Client: A leucine on one of the target's helices sits at the heart of this site, with hydrophobic binder side chains gathered around it. The target is a VapC family toxin from a Caulobacteraceae type II toxin-antitoxin system.

Target sequence: MSEGLDLYYWDACIFYEWLKDEPVDRLMKQQVQHILRENKEKRNKICTSVIMHLEVLPKKVGRDEEIKYMGNFSSLHFFDIELDRNILSLAREIKDYYYEEKTETETYKIMSTGDSIQLATAIIHDATEFHTRDNKKKGGNVPLLTLCQTSPNGKICGKYSLKIVSPIAYQGDLLDS

Starting 67-residue minibinder: ESVPLTEEDEELFSDSEVRDYYDFFREKGFSFTRRVLEAAREAKARATSPYAFILSLFRILMADAAQ

Structure prediction before any mutation:
Amino acid sequence: MSEGLDLYYWDACIFYEWLKDEPVDRLMKQQVQHILRENKEKRNKICTSVIMHLEVLPKKVGRDEEIKYMGNFSSLHFFDIELDRNILSLAREIKDYYYEEKTETETYKIMSTGDSIQLATAIIHDATEFHTRDNKKKGGNVPLLTLCQTSPNGKICGKYSLKIVSPIAYQGDLLDS
Amino acid sequence: ESVPLTEEDEELFSDSEVRDYYDFFREKGFSFTRRVLEAAREAKARATSPYAFILSLFRILMADAAQ
């Protein structure tokens, strides 16, 4: 078994927690900042899909923060992943698997195209963890944090392993000093 | 900006999976200008599968957006 660095796949909300001054979740903000410090020291890898560049927009995060976001993708330890046929094929499989016809409302979509691409990207690239805050309450999108728990065998589509978590700060180290 | 699709343009996105990605790219703010649609038609003619076309379309849109 070769040793390898953890590879974290980052969803849009994790980038927003990093980039915006006001934290939505202070413990998440702390952990995101810790992960980035460790990444700069090359002790982990962070990836996302190339489609993330459509989510982190200058108008949403501010011009300076968009520049900071884009500047990180020049590293071997912080990178985006291009779309390819394997990712698109798996994304389709995921989207089809989690399709549920709701007879009461058409707005109730179970798996968005964006989420399916992100999950497929993380699975194919063997991400150690998929990081999100996604407890979606609108539009009927499937909550990502519980996706594996509600799937057969605890796996996406009953067969793909992926650990989906919210990165939450550990506070024990502050007490050692 | 995005232009209305002609009947020939609609044929580019007639495959249901291709249409899903057309809709997705529109939702994400890509502009389907005449230039983009003309490049897409050329890419469609060369594409060996719907996935090949989707990937080409994405690259066309990213290149157009970078200008």
């Amino acid at each position: 078994m070769s040793e390898g660095l953890d590879l974290y796949y980052w969803d849009a909300c994790i980038f927003y927690e990093w980039l915006k001054d006001e934290p939505v979740d202070r413990l998440m903000k702390q952990q995101v900042q810790h992960i980035l410090r460790e990444n700069k020291e090359k002790r982990n890898k962070i990836c996302t899909s190339v489609i993330m560049h459509l989510e982190v927009l200058p108008k949403k995060v501010g011009r300076d923060e968009e520049i900071k976001y884009m500047g990180n993708f020049s590293s071997l330890h912080f990178f985006d992943i291009e779309l390819d046929r394997n990712i698109l094929s798996l994304a389709r499989e995921i989207k089809d698997y989690y399709y549920e016809e709701k007879t009461e409302t058409e707005t109730y979509k179970i798996m968005s195209t964006g989420d399916s691409i992100q999950l497929a990207t993380a699975i194919i690239h063997d991400a150690t963890e998929f990081h999100t805050r996604d407890n979606k309450k609108k539009g009927g999108n499937v909550p990502l944090l519980t996706l594996c728990q509600t799937s057969p065998n605890g796996k996406i589509c009953g067969k793909y392993s992926l650990k989906i978590v919210s990165p939450i700060a550990y506070q024990g180290d502050l007490l050692d000093s | 900006e995005s232009v209305p699709l002609t009947e020939e343009d609609e044929e580019l996105f007639s495959d249901s999976e291709v249409r899903d990605y057309y809709d997705f790219f529109r939702e994400k703010g890509f502009s389907f200008t005449r230039r983009v649609l003309e490049a897409a038609r050329e890419a469609k003619a060369r594409a060996t599968s719907p996935y090949a076309f989707i990937l080409s379309l994405f690259r066309i849109l990213m290149a157009d957006a970078a200008q």

Consultant: Every structure here comes from a model, and every effect on binding is a prediction drawn from it, not a measurement.

Client: The first mutant combines F30W and Y51E. The binder's loop residue Phe30 rests on target Leu54, and its Tyr51, in helix 4, lies against target Leu88, that central leucine, and Ser89. What happens?

Consultant: It ranks far higher and becomes the current lead. Trp30 keeps the Leu54 contact and hydrogen-bonds to that residue's backbone. Glu51 still touches Leu88 and forms a salt bridge with target Arg92, while binder Glu17 moves its bridge from Arg92 to target Lys95. Better charge pairing may help, but neither swap is isolated.

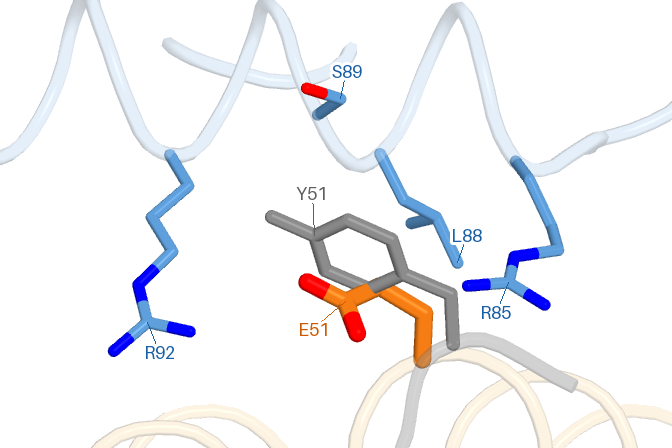
Y51E beside target Arg85, Leu88, Ser89 and Arg92, with the old side chain gray, the new one orange and target residues blue. Each close-up shows one of several predicted models, with close polar atoms joined by dashes; only those that persist from model to model count as bonds in the text.

Client: What about F24L with M62S? Binder Phe24 touches target Ile51, Thr113 and Gly114, and Met62 meets target His53.

Consultant: This mutant ranks lower than the current lead. Leu24 loses Ile51, and Ser62 has no stable partner. Both side chains are smaller, so either may cover too little surface.

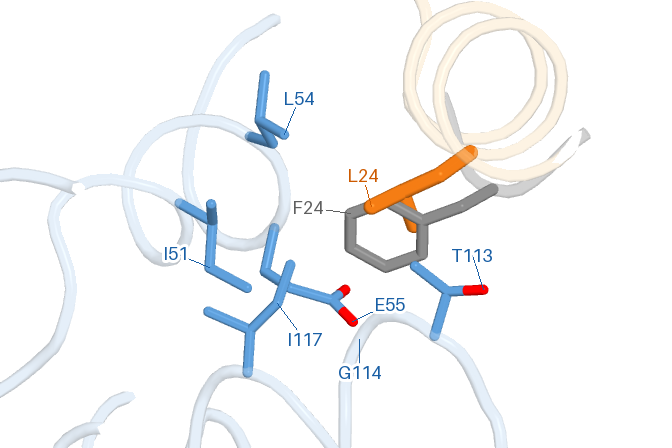
F24L among target Ile51, Leu54, Thr113, Gly114 and Ile117.

Client: And E51Y with A65R? Binder Glu51 contacts target Leu88 and Arg92, while Ala65 has no lasting contact.

Consultant: The pair is predicted to bind far worse, with no reliable placement on the target. Losing the Arg92 salt bridge is a plausible cause, though this mutant alone cannot clear Arg65.

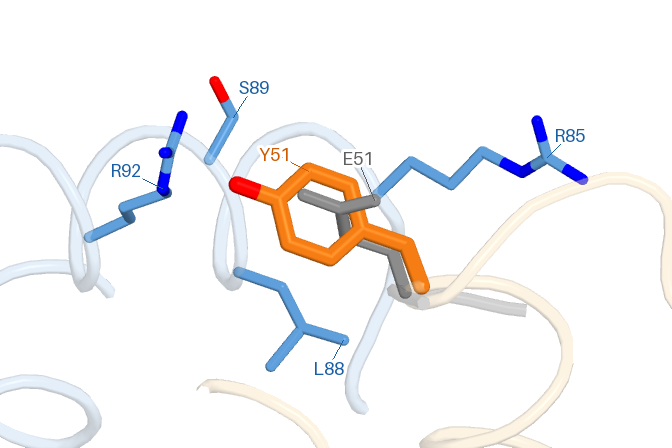
E51Y near target Arg85, Leu88, Ser89 and Arg92.

Client: How does M62R fare, replacing the methionine that lies against target His53?

Consultant: The modelled interface improves, and the swap joins F30W and Y51E in the current lead. Arg62 trades the His53 contact for a salt bridge with target Glu82. A long, positive side chain seems well suited to reaching that acid.

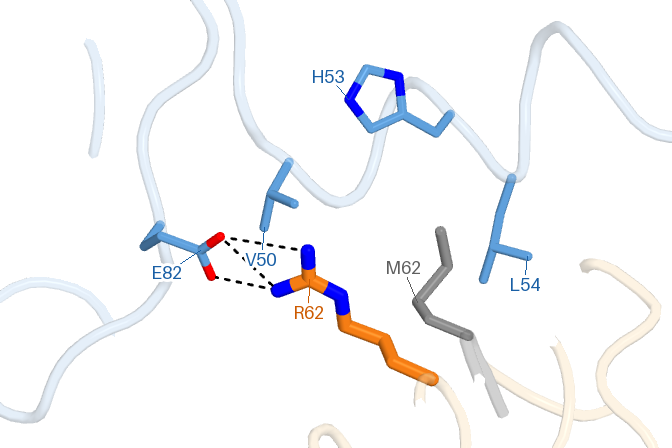
M62R with target Val50, His53, Leu54 and Glu82.

Client: Then D20H with R62V? Binder Asp20 pairs with target Lys95, and Arg62 with target Glu82.

Consultant: That combination is computed to be strongly unfavorable. Its position on the target is uncertain, but valine and a mostly neutral histidine probably sustain neither salt bridge. Their shares of the loss cannot be separated.

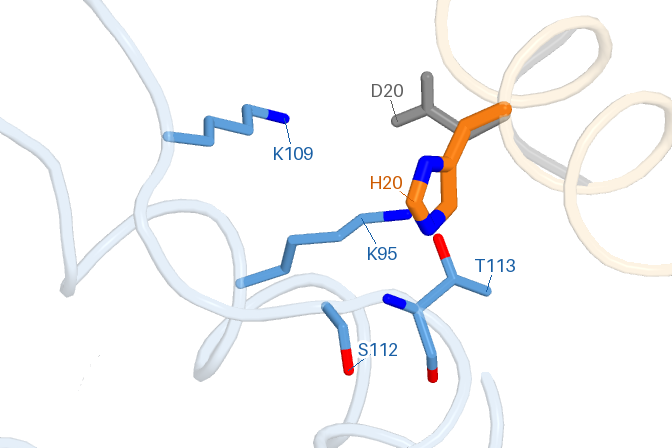
D20H laid onto the earlier design's pose, near target Lys95, Lys109, Ser112 and Thr113.

Client: What does E51K do, where the glutamate touches target Leu88 and pairs with Arg92?

Consultant: It ranks far lower, and no dependable arrangement emerges. Lysine would put a positive charge beside Arg92, likely turning attraction into repulsion. Along with the tyrosine mutant, this suggests that binder position 51 needs an acid.

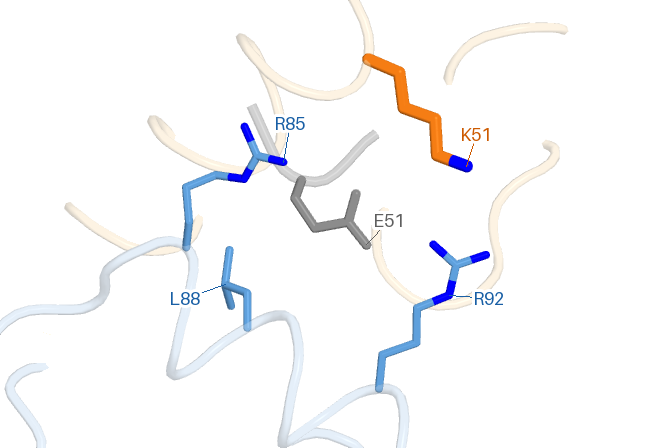
E51K overlaid on the earlier pose, with target Arg85, Leu88 and Arg92.

Client: How about F58Y? Binder Phe58 sits against target Val50, Ile51 and Leu83.

Consultant: The ranking is essentially unchanged, so the current lead keeps phenylalanine. Tyr58 retains Leu83 and both touches and hydrogen-bonds to target Glu82, but gives up Val50 and Ile51. The polar gain may offset the hydrophobic loss.

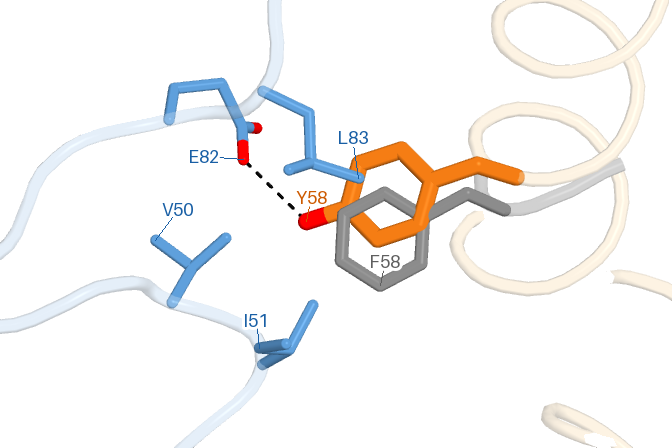
F58Y beside target Val50, Ile51, Glu82 and Leu83.

Client: And E17R? Binder Glu17 lies along target Arg92 and bridges to Lys95, but is also near the target's like-charged Asp96.

Consultant: The modelled interface deteriorates sharply, leaving no trustworthy contacts to read. Although arginine might suit Asp96, repulsion from Arg92 and Lys95 probably matters more.

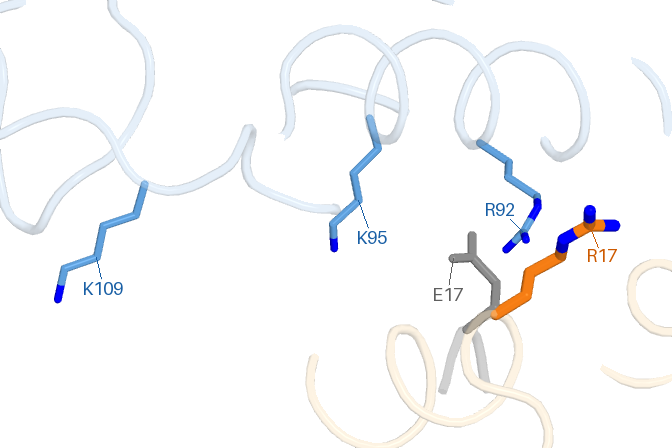
E17R near target Arg92, Lys95 and Lys109.

Client: Suppose that same glutamate takes E17D, together with I54E. Binder Ile54 leans on target Leu88.

Consultant: This mutant is predicted to bind far worse and cannot be placed with confidence. Aspartate keeps the charge but may fall short of target Lys95, while Glu54 would press a charge against a hydrophobic leucine. Either could be responsible.

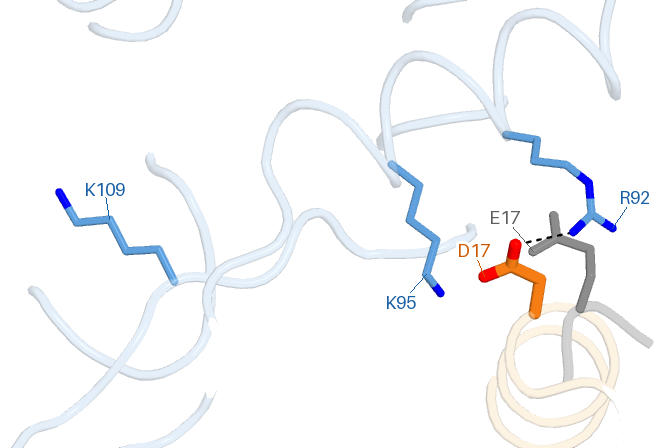
E17D with target Arg92, Lys95 and Lys109.

Client: What of F24K, at the ring that covers target Ile51, Thr113 and Gly114?

Consultant: It ranks far below the current lead, with its binding geometry unresolved. Glycine leaves room for a broad ring to lie close to the target's helix, and a flexible, charged lysine is presumably a poor substitute. That reading also fits the lost contact with leucine at this position.

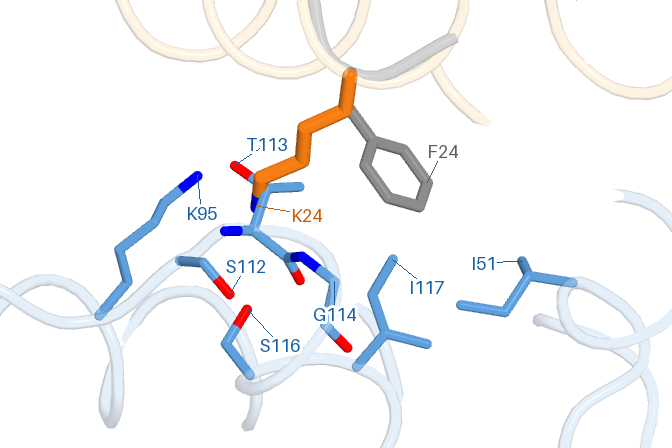
F24K set onto the earlier pose, among target Ile51, Lys95, Thr113, Gly114 and Ile117.

Client: And D20Y, replacing the aspartate paired with target Lys95?

Consultant: The swap is computed to be highly unfavorable, and the binder has no clear placement. Tyrosine, like histidine before it, removes the negative charge and adds bulk, so a small acid appears to suit this basic patch.

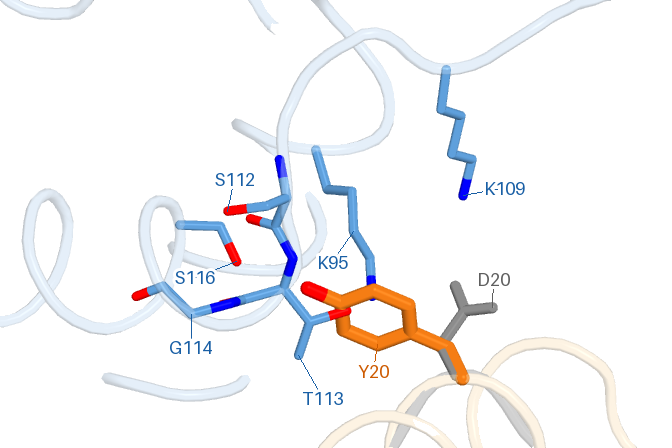
D20Y superimposed on the earlier pose, near target Lys95, Lys109, Ser112 and Thr113.

Client: What happens with Y21R and R62H? Binder Tyr21 nestles against target Leu88, Thr113 and Ile117, and Arg62 bridges to target Glu82.

Consultant: Together they rank far lower, without a credible docked arrangement. Arg21 would bring charge into a largely hydrophobic patch, and the shorter, mostly neutral His62 probably loses the bridge. Both may contribute.

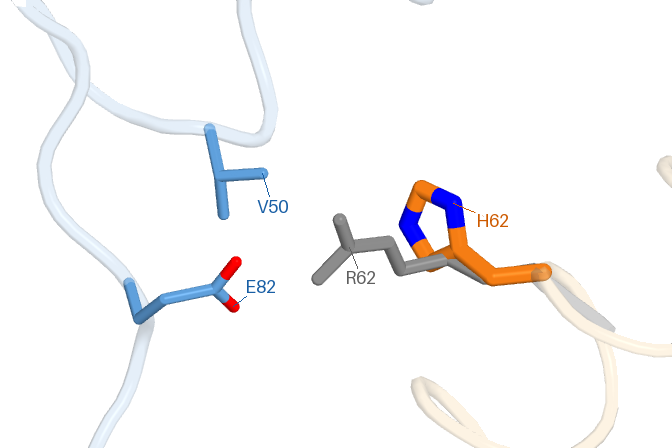
R62H placed on the earlier pose, with target Val50 and Glu82.

Client: And Y21R with F58Y, changing that same tyrosine and the ring on target Val50, Ile51 and Leu83?

Consultant: Predicted binding is far worse, and the new contacts are uncertain. Since F58Y alone makes little difference, this points to Y21R. The target surface around Leu88 and Ile117 likely prefers a ring to a charged group.

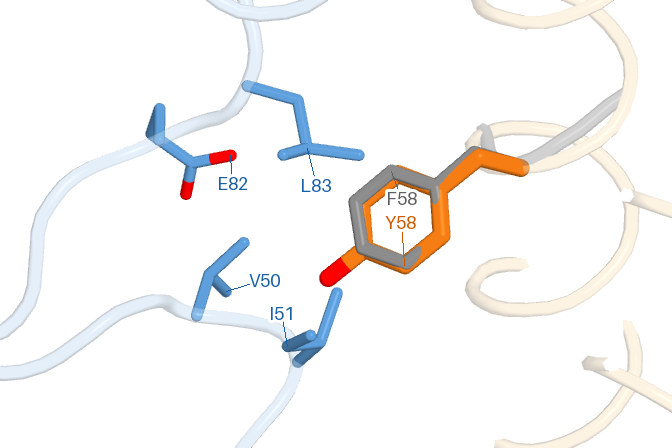
F58Y laid onto the earlier pose, beside target Val50, Ile51, Glu82 and Leu83.

Client: How do L55Y and F58V fare? Binder Leu55 touches target Leu83, Asp84 and Leu88, and neighboring Phe58 covers target Val50, Ile51 and Leu83.

Consultant: The modelled interface deteriorates greatly, and no convincing fit appears. Tyrosine may crowd one spot while valine leaves a gap at the other, but the effects are not separated.

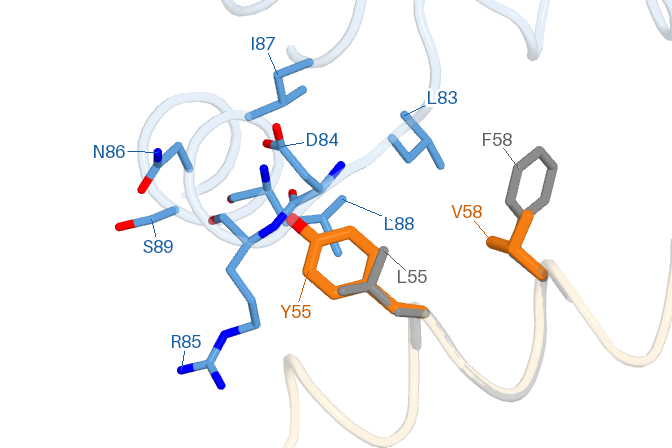
L55Y and F58V overlaid on the earlier pose, along target Leu83 through Ser89.

Client: What about R62D, at the arginine paired with target Glu82?

Consultant: It ranks far lower, with no well-defined binding position. Aspartate would face Glu82 with a like charge, which fits the inference that arginine helps through charge pairing.

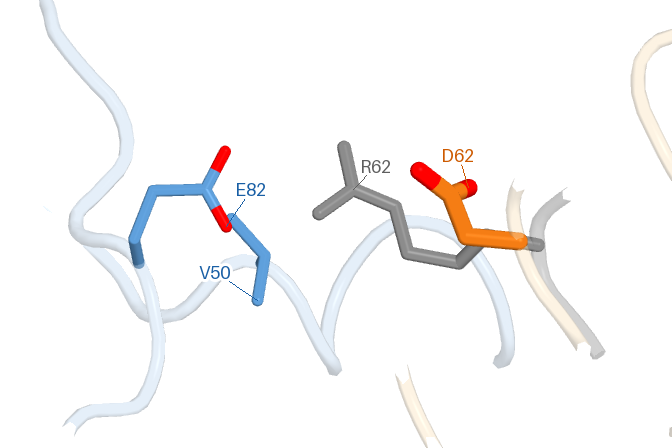
R62D near target Val50 and Glu82.

Client: And W30F with A65R? In the current lead, Trp30 simply rests on target Leu54, and Ala65 has no steady partner.

Consultant: This mutant is predicted to bind better and becomes the current lead. Phe30 keeps the Leu54 contact, Arg65 only grazes target Leu54 and Pro58, and binder Phe58 loses touch with target Ile51. These contacts do not explain the gain, and neither swap can take sole credit. The result does suggest that tryptophan is dispensable, and that the earlier drop with E51Y and A65R owes more to E51Y.

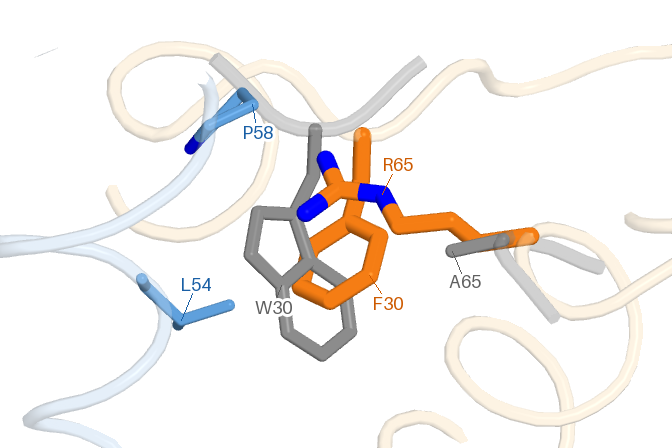
W30F and A65R beside target Leu54 and Pro58.

Client: Which design ranks highest overall?

Consultant: That one, which carries Y51E, M62R and A65R and ranks far higher than the start, with a confidently predicted interface.

Final sequence: ESVPLTEEDEELFSDSEVRDYYDFFREKGFSFTRRVLEAAREAKARATSPEAFILSLFRILRADRAQ

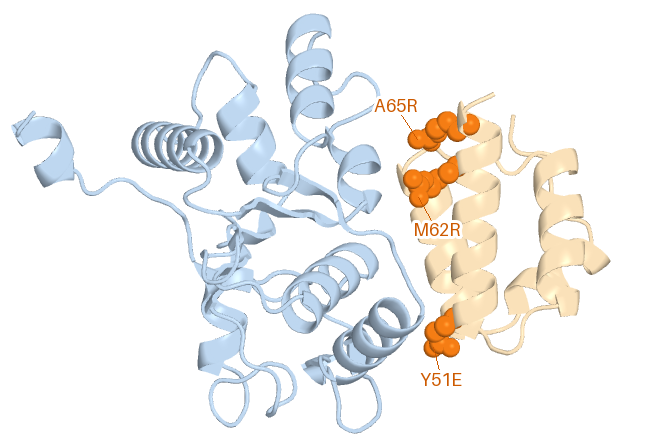
The whole final complex, with the target pale blue, the binder pale orange and side chains that differ from the start as orange spheres.

Client: So what does this target want from a binder?

Consultant: The predictions favor a hydrophobic center bordered by matched charges. In the center, binder Tyr21 and Ile54 meet target Leu88, Phe24 covers target Thr113 and Gly114, and Leu55 and Phe58 gather around target Leu83. Aromatic rings suit binder positions 21, 24 and 58, with tyrosine tolerated at 58, and either phenylalanine or tryptophan serves at 30.

Around that center, they favor acids at binder positions 17, 20 and 51, facing target Arg92, Lys95 and Lys109, and arginine at 62, facing target Glu82. Binder Lys28 also pairs with target Glu55, though no mutant tests it. The changes to avoid are removing or reversing the charges at 17, 20, 51 and 62, putting charge into the hydrophobic center and, less certainly, shrinking its rings.